# A minibinder on the strand edges of a sugar phosphate isomerase/epimerase

Start with one arginine. It sits on a strand of our target, a sugar phosphate isomerase/epimerase family protein from Brevibacillus borstelensis, a positive charge beside a largely hydrophobic surface.

Here is the target: MSAKASYAISTYALFDQPLREAIQRLADGGWTSIEIMCEAGHRELLEWSAGELNDLRALGSEKGIVWSIHAPIDGCNPAAAGGLREQTSDAMKRCLEVAAFLDCTHVVMHAGEVEDRLDGAERERGVERVAQFIEPLLPHIGSSRTRLLLENVPPYPKVLGWTVSDLIAICKQVASPSVGIVYDIGHAL

And here is our starting binder, 63 residues long: MTLLEKAIEIIEKVLKEAKEQGVDVKFILNDGKGTDELVKDLAKAFKGTTIIFKINFKEIEER

The two are predicted to dock like this:
Amino acid sequence: MSAKASYAISTYALFDQPLREAIQRLADGGWTSIEIMCEAGHRELLEWSAGELNDLRALGSEKGIVWSIHAPIDGCNPAAAGGLREQTSDAMKRCLEVAAFLDCTHVVMHAGEVEDRLDGAERERGVERVAQFIEPLLPHIGSSRTRLLLENVPPYPKVLGWTVSDLIAICKQVASPSVGIVYDIGHAL
Amino acid sequence: MTLLEKAIEIIEKVLKEAKEQGVDVKFILNDGKGTDELVKDLAKAFKGTTIIFKINFKEIEER
Repeated sequence: MSAKASYAISTYALFDQPLREAIQRLADGGWTSIEIMCEAGHRELLEWSAGELNDLRALGSEKGIVWSIHAPIDGCNPAAAGGLREQTSDAMKRCLEVAAFLDCTHVVMHAGEVEDRLDGAERERGVERVAQFIEPLLPHIGSSRTRLLLENVPPYPKVLGWTVSDLIAICKQVASPSVGIVYDIGHAL
Repeated sequence: MTLLEKAIEIIEKVLKEAKEQGVDVKFILNDGKGTDELVKDLAKAFKGTTIIFKINFKEIEER
């Protein structure tokens, strides 16, 4: 059987277009697995009304589209001890609410930042803070099929989650079947 | 080592480590341009593991 959704496309491919236009062009192009990258202009998804989201649900039904969401990165740090923590939590709760509305398969998030990716104590504290950050988000998944997936990132100087072992540690501490890992092979090559 | 061989090594290591710890892992490969054969080979090598090939760049307009 030919798999129409053997590939997924991110709205990042049309990041210079308004979100609605980008989605329509991808749908018209035959893409049936679309990730919405909630960053820059496409972050507007998180402010859309129920009516606007219902337009996407209707489009998905018409064209057989499966949705997923990549959570915002800019201005967000799930590993933060303070500062950005409330802002990040609000964004993630909204991502999960939108994901439930669209029946998304998953929401992708990065683990965030610590001061030095090579400092073991910083990484251990970051792992703990991210797990504690995720725990109160789980009710916002509710009964939906949506999973929250942590993605590995390239080893930038301040990144948490450049190793799979740290992501595994977070998932073990949260201990929820709704939370897992999406491992980006390209970030490791 | 070829790109495919390196990718397989990475996937096998990650899958083994995650399974030993009881953590679910899905795999993605960003930028699916020109990787259909790699996708098929990876799918054969890792039966039961879902690999999502995600396109993040403007290759759809240049492909």

Every structure and change in binding you'll meet is computed, not measured.

That arginine, Arg147, forms a salt bridge with the binder's Asp24. Each of the binder's two strands pairs with a target strand, and its first helix lies alongside. We compare each mutant with the best design so far, the template.

## The first helix and the paired strands

If I had to sum up the prediction for Q21F with F27I in a word, it'd be worse. In the template, Gln21 hydrogen-bonds to target Lys172, and Phe27 rests against target Tyr183 and Ile185. The mutant has no reliable pose, so its contacts can't explain the result.

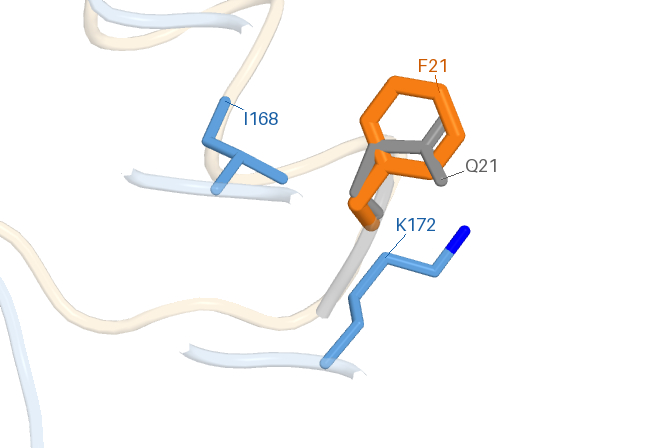
Q21F near target Ile168 and Lys172, with the old side chain gray, the new one orange and target residues blue. In every panel, a dashed line is a polar contact in that particular model; the text follows the consensus of the predictions, so the two can differ.

Under A18V, K54R and K58H, predicted binding is worse. Val18 gains contact with target Ile168, and His58 with target Tyr12. Arg54 keeps the salt bridge to target Glu35 and adds bridges to Glu151 and Asp184. Binder Val14 does lose target Val164, but these mostly richer contacts don't account for the decline.

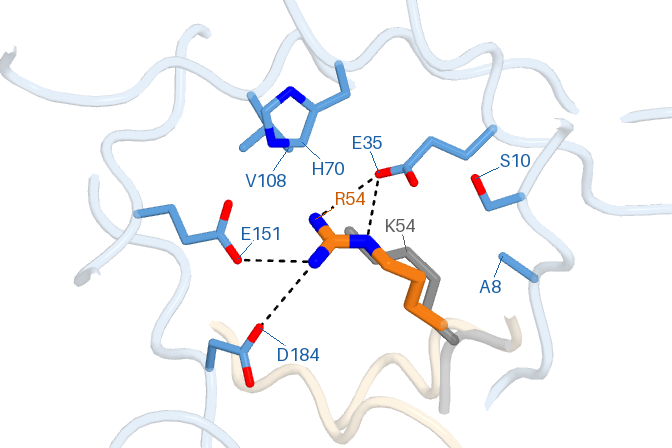
K54R among target residues including Glu35, Glu151 and Asp184.

Next come A7V, K26L and F53Y, and the computed call is favorable. Lys26, on the first strand, sat near the like-charged target Arg147. Leucine keeps the backbone pairing and nestles against target Leu149 and Val182. Val7 settles onto target Ile185, while Tyr53 keeps phenylalanine's contacts. Trading repulsion for hydrophobic contact plausibly helps, though it isn't tested alone. This mutant becomes the template.

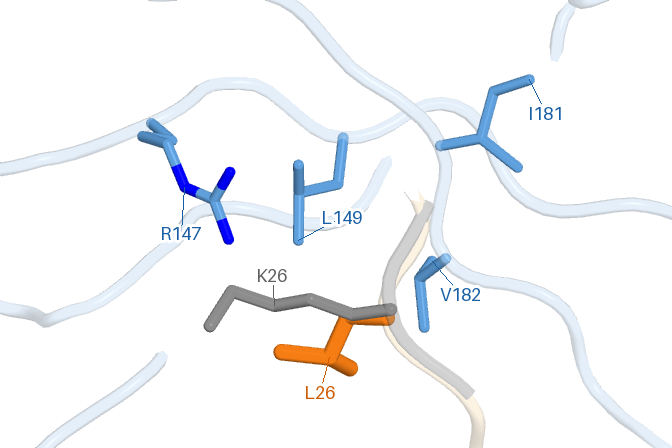
K26L beside target Arg147, Leu149, Ile181 and Val182.

## The second strand and the loop beyond

Put I60M in the binder, and we predict a better binder than the template. Ile60, in the final loop, only grazes target Ile9; the longer, flexible methionine lies against it, perhaps fitting this hydrophobic patch more easily. Binder Lys33 and Asp36 also gain contacts, with target Gly186 and Tyr7. We carry Met60 forward.

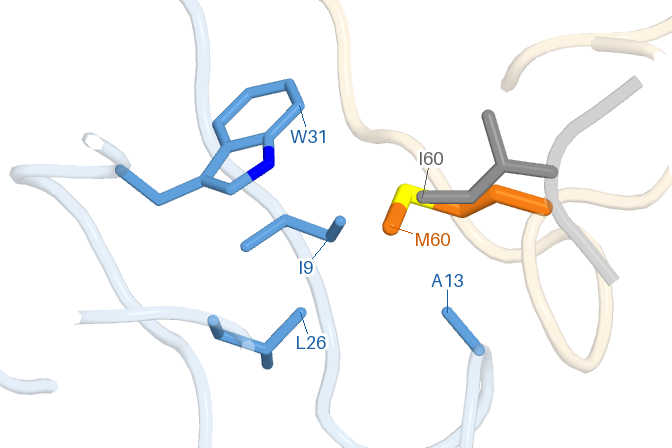
I60M with target Ile9, Ala13, Leu26 and Trp31.

For K54Y, the predicted verdict is an impaired binder. Tyrosine spreads across target Ala8, Ile9 and Ser10, but gives up the salt bridge to Glu35, and neighboring binder Ile55 loses target Ile9. Charge probably matters here, although the earlier arginine mutant suggests it doesn't guarantee success.

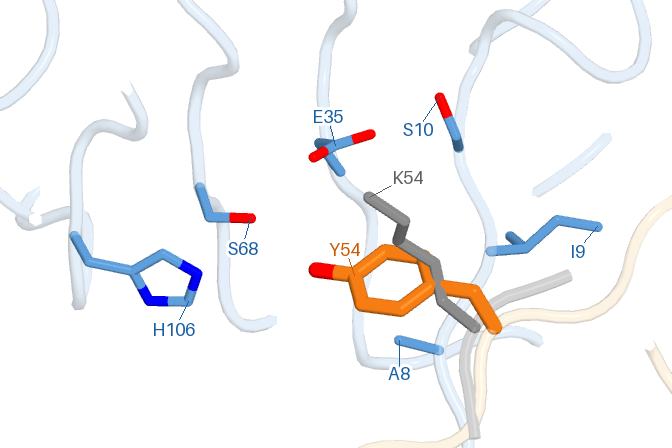
K54Y near target Ala8, Ile9, Ser10 and Glu35.

In a word, the prediction for K47H with I55K is worse. Loop position 47 hardly engages the target either way. Ile55, though, rests on target Ile9 and Trp31 and forms backbone hydrogen bonds with Ala8 and Ser10. Lysine loses Ile9 and Ser10, so I suspect charge suits this greasy spot poorly.

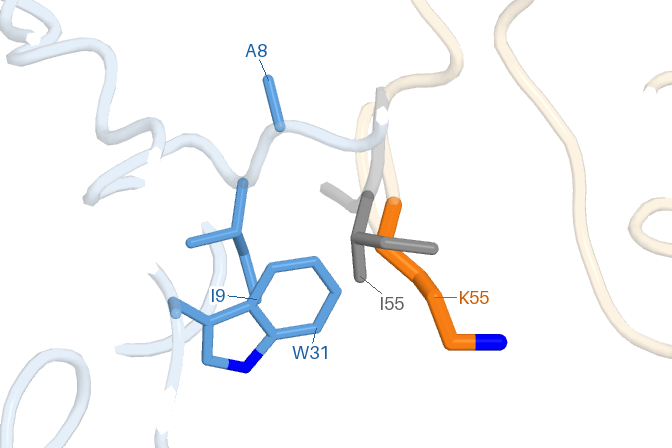
I55K against target Ala8, Ile9 and Trp31.

With Y53F and N56Q, modelled binding is better. Position 53 returns to phenylalanine with its contacts unchanged. Asn56 only brushed the target, whereas Gln56 lies on target Tyr12 and makes a backbone hydrogen bond with Ala13. That may secure the end of the strand, though the mutations aren't separated. Both enter the template.

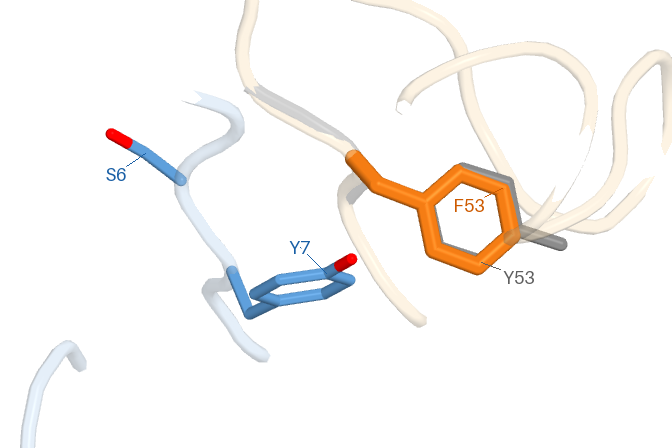
Y53F beside target Ser6 and Tyr7.

## Around the first strand

We evaluate Q21N with V25I, and the computed call is strongly unfavorable. Asn21 keeps glutamine's contacts with target Ile168 and Lys172, hydrogen bond included. Ile25 keeps valine's hold on target Ile181 and adds Tyr183. Binder Lys33 leaves target Gly186, but little here explains so large a drop.

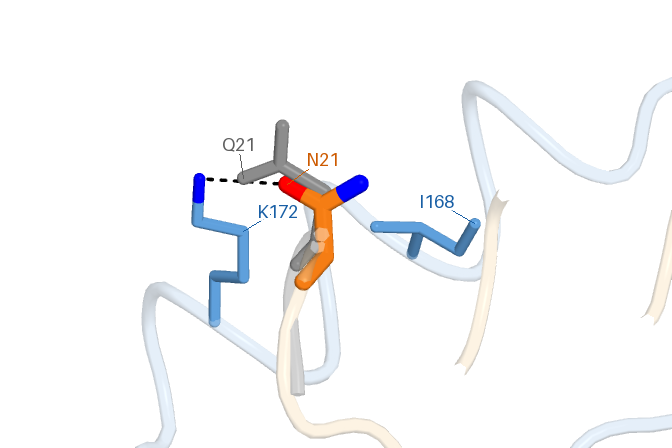
Q21N beside target Ile168 and Lys172.

Make D24P, F46V and I55P, and we expect a far poorer binder than the template. Pro24 touches target Arg147 but cannot form aspartate's salt bridge. Pro55, with no amide hydrogen to donate, loses the backbone bonds to target Ala8 and Ser10, along with the Ile9 contact. Val46 gains a backbone bond to target Ala3, apparently too little compensation.

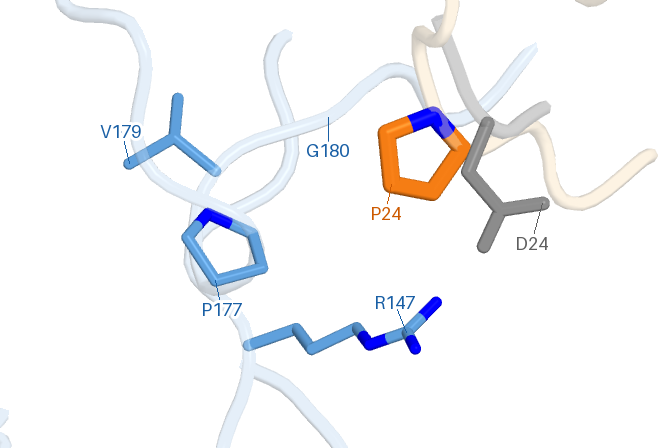
D24P near target Arg147, Pro177, Val179 and Gly180.

The predicted verdict on E9K, V25I and I55P is a badly impaired binder. Helix position 9 stays clear of the target, and Ile25 again reaches target Tyr183. This time Pro55 retains both target Ile9 and Trp31, yet the backbone bonds still vanish. That suggests hydrophobic contact cannot replace strand pairing, though Ile25 may share the blame.

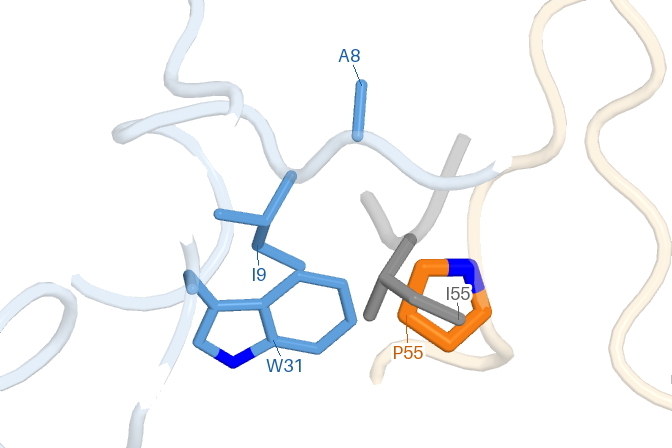
I55P against target Ala8, Ile9 and Trp31.

My one word for V25I, N30Y and I52E, as predicted, is worse. Ile25 adds target Tyr183 once more, and Tyr30 leans on target Asp184, which asparagine only skimmed. Glu52 trades faint contact with target Ser6 and Ala8 for faint contact with Lys4, while binder Phe53 gains a backbone bond to that lysine. The second strand may have shifted.

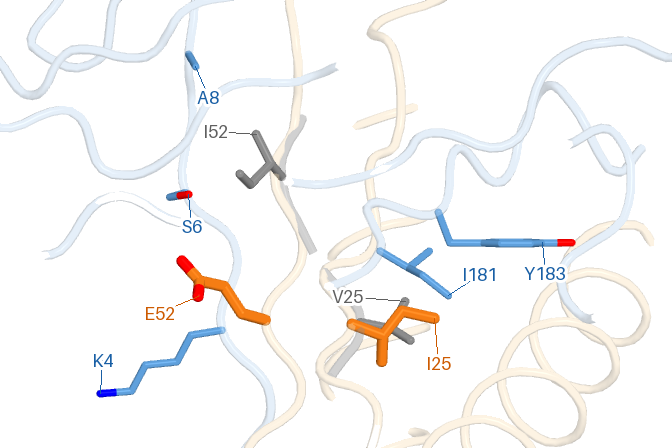
V25I and I52E with target Lys4, Ser6, Ala8, Ile181 and Tyr183.

Under L15A, Q21N and V39K, computed binding is worse. Asn21 again preserves glutamine's contacts. Position 15 makes no lasting target contact, so shrinking it might loosen the binder's own core. On the second helix, Lys39 abandons valine's contact with target Ala5, and binder Asp36 loses its hydrogen bond to target Tyr7.

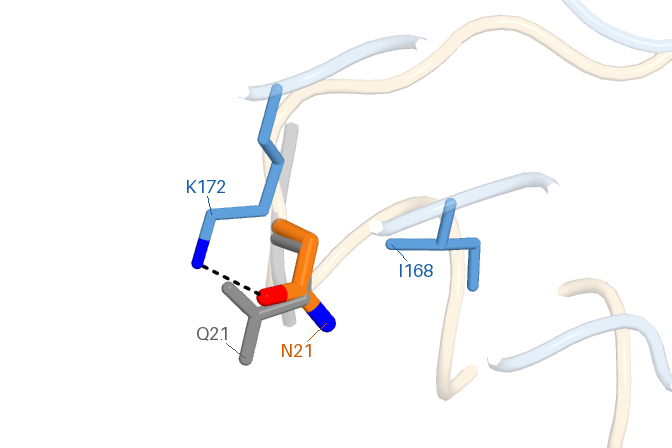
Q21N with target Ile168 and Lys172.

## The loops and the second helix

Now G32V, where the computed call is unfavorable. Neither residue holds onto the target, but binder Leu3, Lys33 and Asp36 lose their packing against target Leu189, Gly186 and Tyr7, while other contacts form. Glycine may allow a loop shape that branched valine resists.

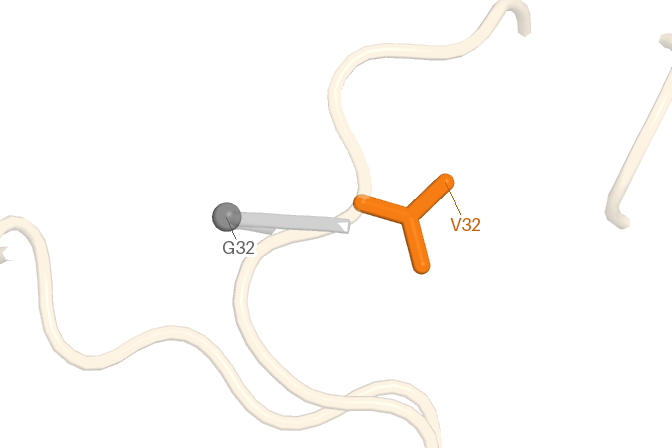
G32V, with the old binder laid onto the new pose and no target residue close enough to draw.

With E17R, L26E and F27P, the binder is predicted to be far poorer than the template. Glu17 only skirted the target helix, but Leu26 paired with target Ile181 and Tyr183, and Phe27 covered Tyr183 and Ile185. No dependable pose emerges. I can only infer that charge beside target Val182, or proline within the strand, disrupts this arrangement.

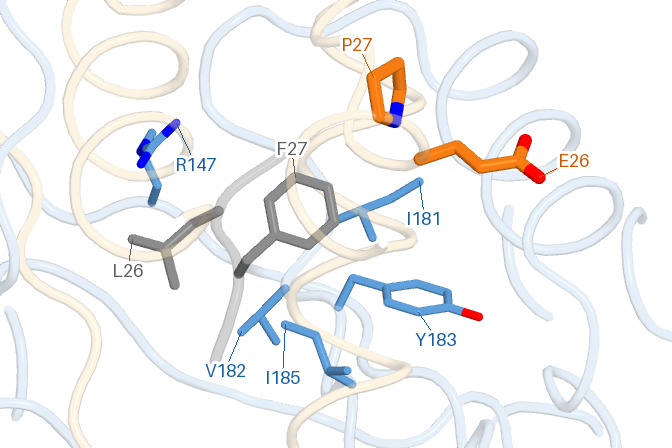
L26E and F27P laid onto the earlier design's pose, near target Arg147, Ile181, Val182, Tyr183 and Ile185.

For K33E, the predicted verdict is an equivalent binder. Glutamate keeps lysine's contact with target Gly186 and adds Leu189, which binder Lys6 gives up. Neither forms a salt bridge, so the sign of this charge seems unimportant. The template keeps lysine.

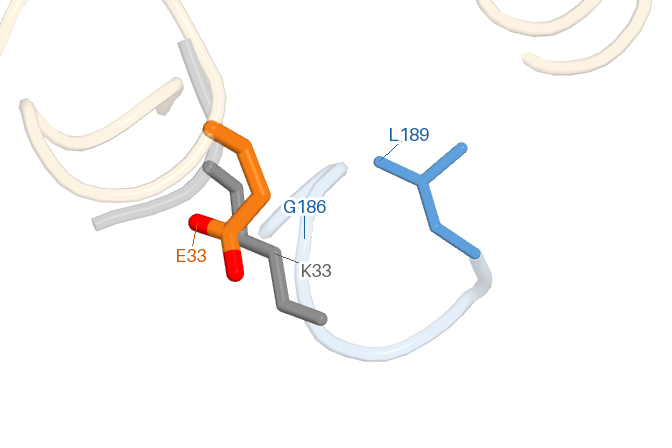
K33E beside target Gly186 and Leu189.

Sum up the prediction for K33Q, A43W and G48I in a word, and it's worse. Gln33 makes the same contacts as glutamate did. Trp43 extends alanine's contact with target Ala5 to Ala3 and Ser6, while position 48 remains peripheral. Extra bulk or the lost loop glycine could be responsible; the contacts don't decide.

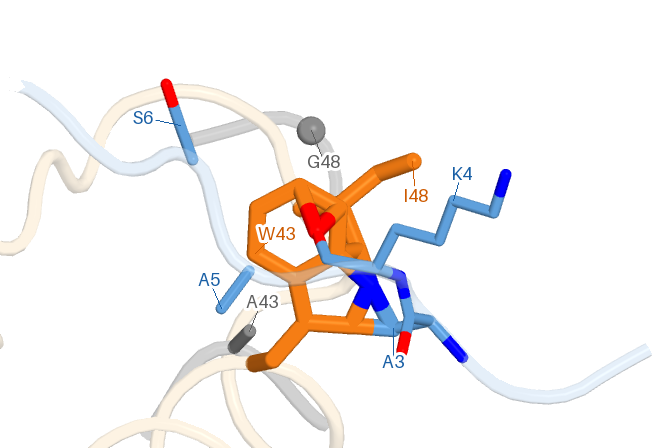
A43W and G48I near target Ala3, Lys4, Ala5 and Ser6.

## The whole interface

The best design carries A7V, K26L, N56Q and I60M. Its modelled interface is confident, with Met60 now resting on target Leu26, and it is predicted to bind far better than our starting point.

Here is its sequence: MTLLEKVIEIIEKVLKEAKEQGVDVLFILNDGKGTDELVKDLAKAFKGTTIIFKIQFKEMEER

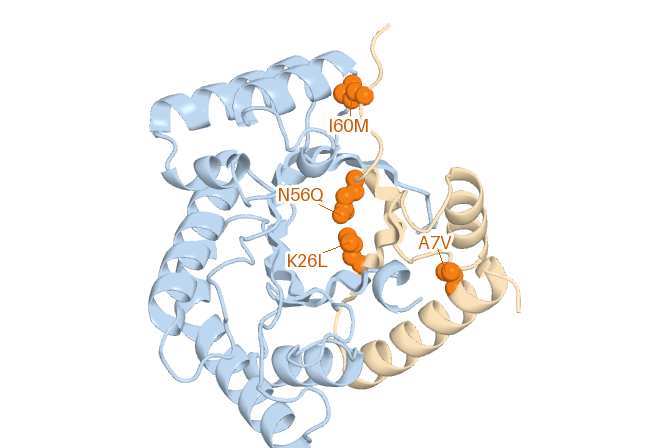
The final complex, target pale blue and binder pale orange, with side chains that differ from the start as orange spheres.

So what does this target want? The predictions favor backbone pairing along both strands: binder positions 24, 26 and 28 with target Ile181, Tyr183 and Ile185, and binder positions 51, 53 and 55 with target Ser6, Ala8 and Ser10.

They favor hydrophobic side chains around that pairing, with binder Val7, Ile10, Ile11, Val14, Leu26 and Phe27 covering the target from Val182 to Leu189, and binder Phe53, Ile55 and Met60 on the other strand and its surroundings. For polar contacts, they favor binder Asp24 facing target Arg147, Lys54 facing Glu35, Gln21 facing Lys172, and Gln56 beside Tyr12.

They argue against proline in the paired strands, charge at binder positions 26 and 55, and valine in place of Gly32. Treat Ile25 and Asn21 with caution too, though neither is tested alone. And don't choose a side chain just because it touches more of the target: several mutants do, and are still predicted to bind worse.